Researcher: The binder covers a patch of strands and loops on a bacterial VOC domain-containing protein.

Target sequence: MPGRPFLSAFGAIGAIDYTVILLRDMVAMRRFYEDVLHFPLSRELSSNWIEYRIGPNTLVLARPSRVAGDRPTPEGSASLQLAFKVSPADVDQCAEELVAKGIALVEPPTDQPFGHRTQFFRDPDGNLLEVFAEI

Starting binder: PNAEEMAEEMVEKFADFVKENVEGLTDRKYKDFLSDNFDMGDVKEWQLNINHHERIELYLEVEYDGKIIEFALVFNKHGELRSYEVEIEEA

Folding the sequences together gives this model.
Amino acid sequence: MPGRPFLSAFGAIGAIDYTVILLRDMVAMRRFYEDVLHFPLSRELSSNWIEYRIGPNTLVLARPSRVAGDRPTPEGSASLQLAFKVSPADVDQCAEELVAKGIALVEPPTDQPFGHRTQFFRDPDGNLLEVFAEI
Amino acid sequence: PNAEEMAEEMVEKFADFVKENVEGLTDRKYKDFLSDNFDMGDVKEWQLNINHHERIELYLEVEYDGKIIEFALVFNKHGELRSYEVEIEEA
Repeated sequence: MPGRPFLSAFGAIGAIDYTVILLRDMVAMRRFYEDVLHFPLSRELSSNWIEYRIGPNTLVLARPSRVAGDRPTPEGSASLQLAFKVSPADVDQCAEELVAKGIALVEPPTDQPFGHRTQFFRDPDGNLLEVFAEI
Repeated sequence: PNAEEMAEEMVEKFADFVKENVEGLTDRKYKDFLSDNFDMGDVKEWQLNINHHERIELYLEVEYDGKIIEFALVFNKHGELRSYEVEIEEA
């Protein structure tokens, strides 16, 4: 018998695919993601749309579209965080690289009671970023 | 021409520009196109965006004839104009 569809068509969604940061400072953000984090540039579709391939997913740095009326997240607001999963050993190694490059950690590598080893830092726009591992 | 006539003429020029440059469209080419048509001192804001669907967006806010004119144009990946808006305000 043919399989039944999901109860909702939205049940067919299998993953988050593109994540777009609507940024304030393209120059500083590109330097950070490319030169500090070493994220691999995948495509530059314009000076206002930059793609990085992160495993199976794509992270995008984009200036807000004036045609669409988009605006960046207001300074000092917190509506989205990004968490990057690595091996347990890599949590500490990534943190050491950040410190060596002069990036202040918001939280150093810490074993959390919920079974993760976590560390936090910010990009130049102030977005909170996490590198973590399941332990 | 008055602001409305200039805006109508400019939409056609935007369409021709994108069509002629769809392969290799860049901020530099768009800025050069703007400088050929306006005193850049009158241009308050401009933006070229190309997103992951290869949708091309051109934005311009310019002062002309005592008015502030905004253009927002959308093109497909083949450089064909799909929609646009023009707003004209007194300066």

Modeller: All structures and binding effects here are computed, not measured, and may be mistaken.

Researcher: Binder L48 makes a backbone hydrogen bond to target N48, while Y59 bonds to and packs against target R66, which E70 grazes. Does L48H/Y59E/E70R bind more tightly or more loosely?

Modeller: Far more loosely, by prediction. No reliable pose emerges, so the cause is unclear.

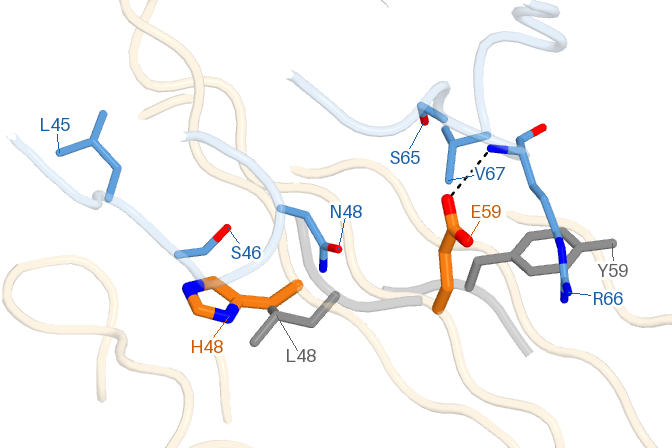
L48H/Y59E near target N48 and R66, with old side chains gray, new ones orange and target residues blue. The close-ups each come from a single predicted structure, whose polar contacts are dashed; some don't hold up in repeat predictions, and the text doesn't count them.

Researcher: Is binding enhanced by R28E/N49M/Y59F? Binder R28 has no steady contact, N49 brushes target N48 and its surroundings, and Y59 holds target R66.

Modeller: Yes, predicted binding is greatly enhanced. M49 packs against target N48 and W49, and F59 against R66 and V67. Binder H52 gains hydrogen bonds to target R43 and E51, and H53 to target Y18. Added nonpolar packing may seat the binder better, though no mutation earns individual credit. This becomes the best design so far.

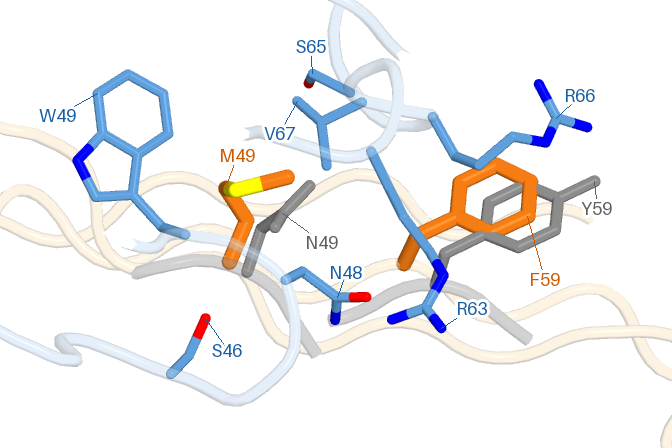
N49M/Y59F near target N48, W49, R66 and V67.

Researcher: Binder E45 forms a salt bridge with target R66, Q47 bonds to the target backbone at P64 and R66, and I50 rests on target L45. How would E45Q/Q47L/I50F change engagement?

Modeller: Modelled engagement weakens sharply, without a dependable pose. Glutamine lacks the charge and leucine's side chain cannot hydrogen-bond, so either could contribute.

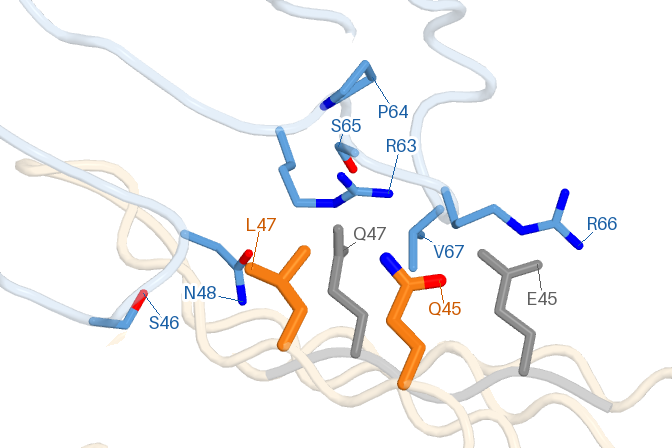
E45Q/Q47L near target P64 and R66.

Researcher: Is I50L/E57F/F59H bad news? Binder I50 touches target L45, E57 bonds to target S65, and F59 covers target R66 and V67.

Modeller: Yes, predicted binding suffers badly, and the placement is uncertain. Phenylalanine cannot replace glutamate's hydrogen bond, which is one possible cause.

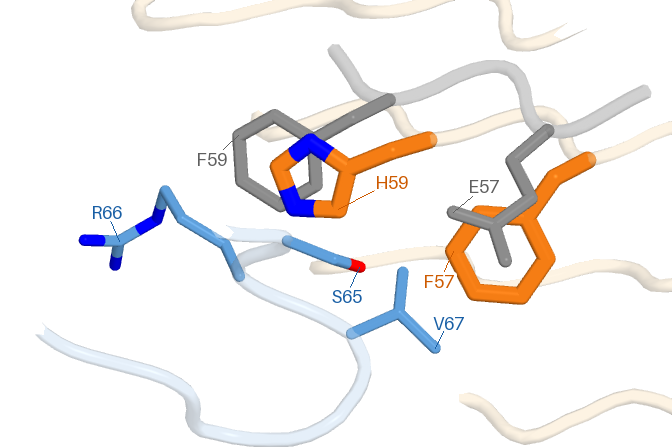
E57F/F59H near target S65, R66 and V67.

Researcher: In the binder's third strand, I69 has no steady contact, A72 packs on target V67, and L73 skims it. Would I69V/A72K/L73W strengthen the grip?

Modeller: Yes, the computed grip strengthens. K72 keeps the packing and hydrogen-bonds to target V67's backbone, though binder F59 loses V67. Lysine's reach plausibly helps, since V69 and W73 add no contacts, but it isn't isolated. This is now the best design so far, and further variants build on it.

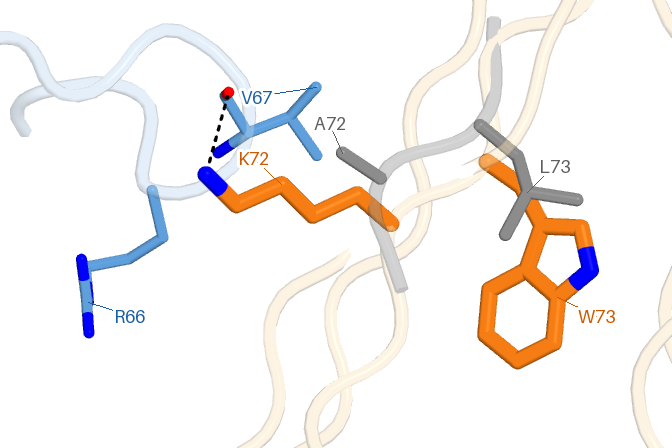
A72K/L73W near target R66 and V67.

Researcher: Binder E57 bonds to target S65 and packs on V67, which binder L58 and W73 only brush. Is E57M/L58Y/W73M likely to strengthen binding?

Modeller: No, it probably weakens it greatly. M57 keeps the packing but drops the bond, and binder D27 and L48 lose bonds to target S47 and S46. Nonpolar packing alone may be insufficient here.

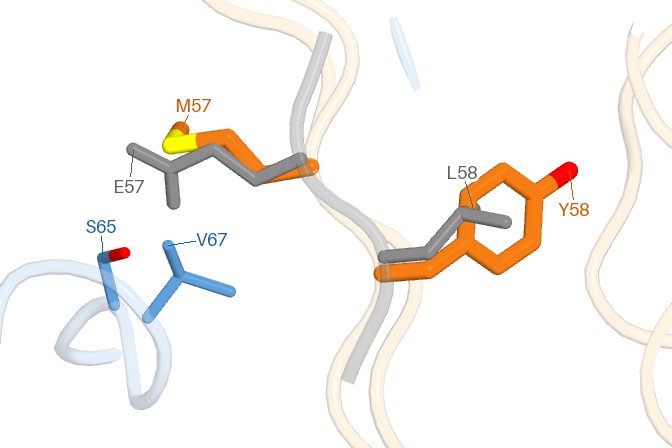
E57M/L58Y near target S65 and V67.

Researcher: Binder D27 bonds to target S47, L48's backbone to target S46 and N48, and F59 lies against target R66. Is D27E/L48V/F59R tighter or looser?

Modeller: Much looser in the prediction, with no trustworthy pose. Placing arginine beside the target's arginine may cause repulsion.

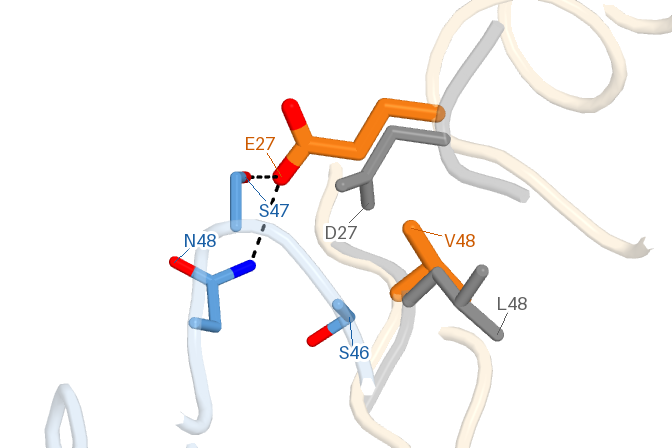
D27E/L48V near target S46, S47 and N48.

Researcher: Does I50D/H53F/K72M enhance binding? Binder I50 meets target L45, while H53 bonds to target Y18 and K72 to target V67.

Modeller: No, predicted binding is greatly diminished. F53 packs on target W49 instead, M72 keeps only packing, and binder H52 loses its bonds. D50 puts a charge against the target's leucine, probably another cost.

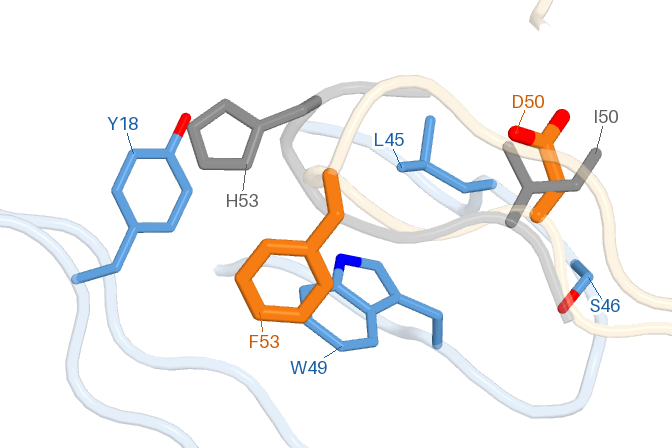
I50D/H53F near target Y18, L45 and W49.

Researcher: Binder E45 pairs with target R66, F59 packs against it and E70 grazes it. What does E45N/F59L/E70Q do to engagement?

Modeller: It should weaken considerably. L59 still packs, but the salt bridge goes, as do binder H52's bonds. Removing negative charges near the arginine may be responsible.

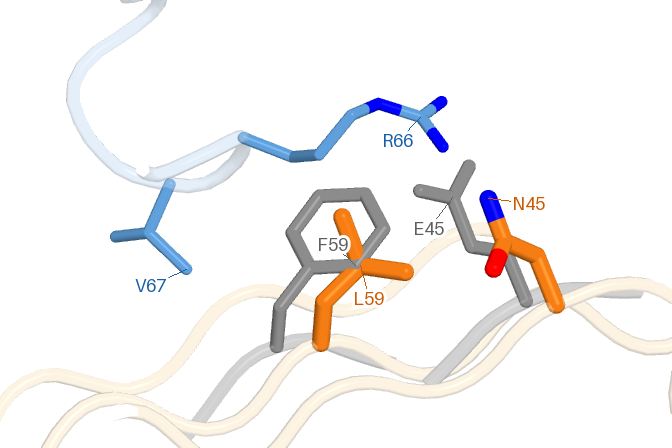
E45N/F59L near target R66 and V67.

Researcher: Is Q47L/E54Q/E70F bad news? Binder Q47 bonds to target P64 and R66, E54 forms a salt bridge with target R43, and E70 skims R66.

Modeller: Yes, modelled binding falls steeply, with no settled pose. Q47L again accompanies a loss, but removing E54's charge could also matter.

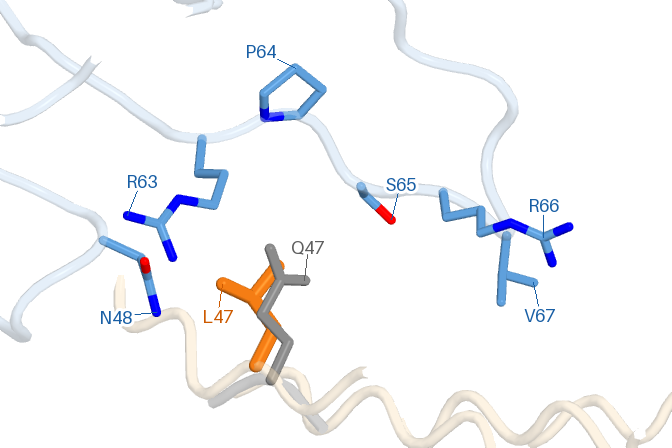
Q47L near target P64 and R66.

Researcher: Binder E45 and Q47 both hold target R66, and L58 brushes target V67. Would E45V/Q47D/L58N tighten the grip?

Modeller: No, the predicted grip is far weaker. D47 forms salt bridges with target R63 and R66, but E45's bridge and Q47's bonds to the target backbone disappear. Glutamine's hydrogen-bond donor may be worth more here than charge.

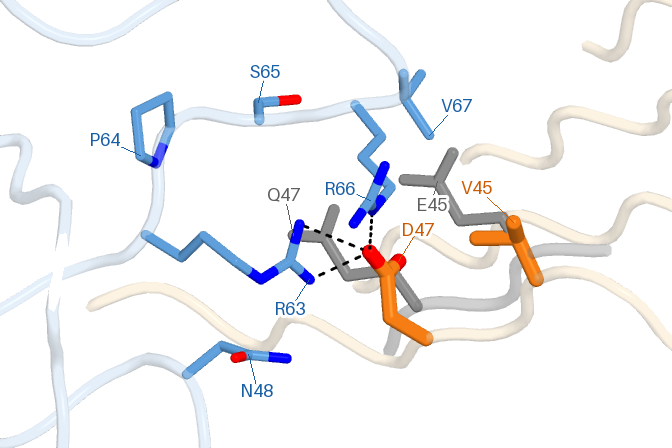
E45V/Q47D near target R63, P64 and R66.

Researcher: Binder L48 bonds to target S46 and N48, and F59 touches target R66. Binder H52 packs on target Y18 and W49 and bonds to R43 and E51. Is L48T/H52Y/F59W likely to help?

Modeller: No, expect much weaker binding. T48 and W59 stay engaged, but Y52 hardly reaches the target, and binder H53 and E54 lose their partners. Tyrosine may not fit histidine's niche.

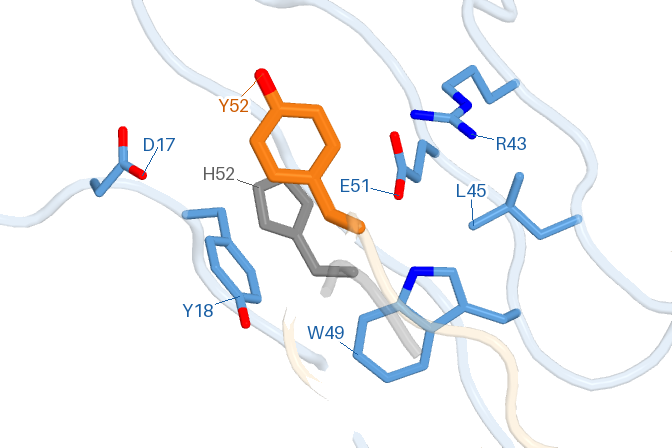
H52Y near target Y18, R43, W49 and E51.

Researcher: Does Q47S/I50Y/H52W bind more tightly or more loosely? Binder Q47 holds target P64 and R66, I50 meets L45, and H52 nestles against Y18 and W49.

Modeller: Far more loosely, as computed, and no convincing pose appears. Serine may be too short, or the larger rings too bulky.

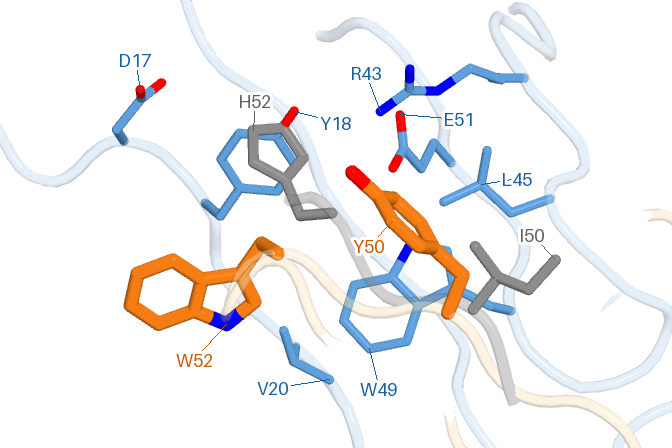
I50Y/H52W near target Y18, L45 and W49.

Researcher: Binder N51 packs on target W49, F59 on target R66, and K72 bonds to target V67. Is binding enhanced by N51Q/F59P/K72M?

Modeller: No, it is predicted to drop heavily, leaving the pose unresolved. Proline lacks a backbone NH and could disrupt the binder's second strand.

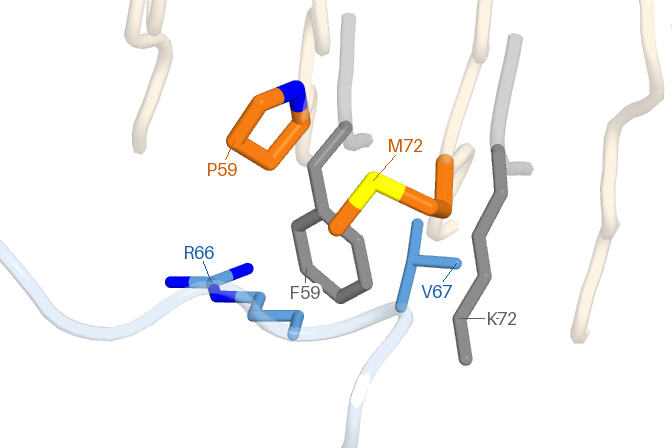
F59P/K72M near target R66 and V67.

Researcher: How would M49N/E57D/F59M change engagement? Binder M49 packs on target N48, W49 and S65, E57 bonds to S65, and F59 touches R66.

Modeller: Modelled engagement weakens greatly. D57 and M59 keep their contacts, and binder E70 gains a salt bridge to target R66. But N49 retains only target S65, and binder H52 and H53 lose their bonds, suggesting methionine supports that loop.

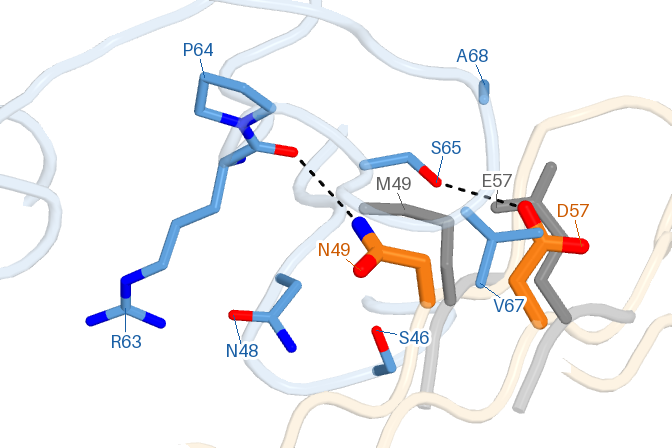
M49N/E57D near target N48, S65 and V67.

Researcher: Is M49N/N51D/K72A bad news? Binder M49 and N51 both touch target W49, and K72 bonds to target V67.

Modeller: Yes, predicted binding suffers greatly. D51 and A72 still pack, but K72's bond goes, N49 makes only glancing contact, and binder H52's bonds vanish again. That fits a supporting role for methionine without proving it.

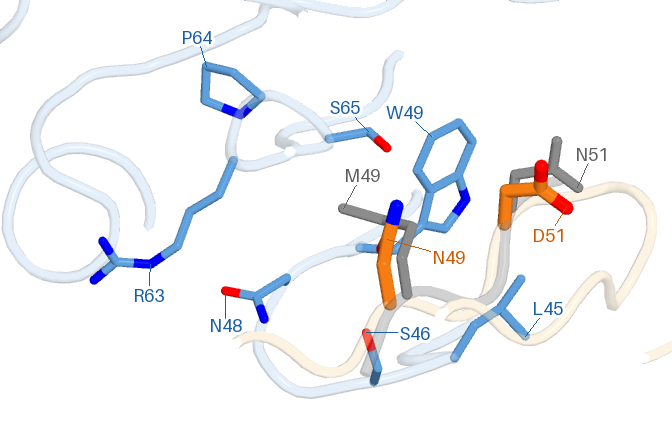
M49N/N51D near target N48, W49 and S65.

Researcher: Which design comes out best overall?

Modeller: The one carrying R28E/N49M/Y59F/I69V/A72K/L73W, which is predicted to bind far better than the start, with a confidently modelled interface.

Final binder: PNAEEMAEEMVEKFADFVKENVEGLTDEKYKDFLSDNFDMGDVKEWQLMINHHERIELFLEVEYDGKIVEFKWVFNKHGELRSYEVEIEEA

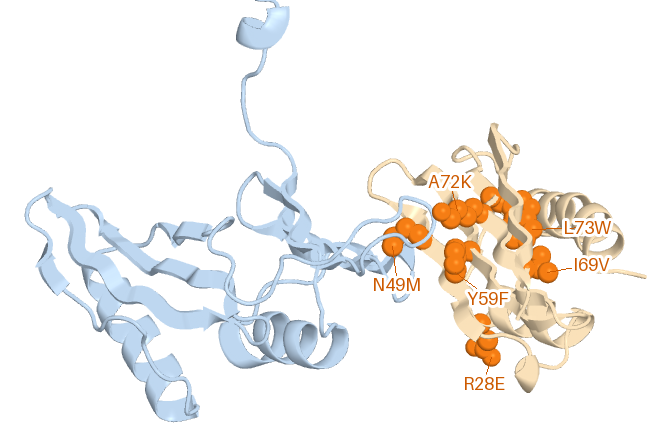
The final complex, with the target pale blue, the binder pale orange and side chains that differ from the start as orange spheres.

Researcher: What does this target want from a binder?

Modeller: The predictions favor a first strand that bonds to target S46 and N48 through binder L48's backbone, with nonpolar M49 and I50 covering target W49 and L45. In the binder's loop, they favor compact, hydrogen-bonding histidines at 52 and 53, facing target Y18, R43 and E51.

They also favor binder acids at 45 and 54 for target R66 and R43, and at 27 and 57 for target S47 and S65. Binder Q47 and K72 offer long hydrogen-bond donors to the target's loop backbone, and F59 lays a ring against target R66.

Since the mutations come in groups, the warnings are tentative: avoid removing those acids and donors, enlarging binder H52, shortening M49, or putting charge at 50 or charge or proline at 59.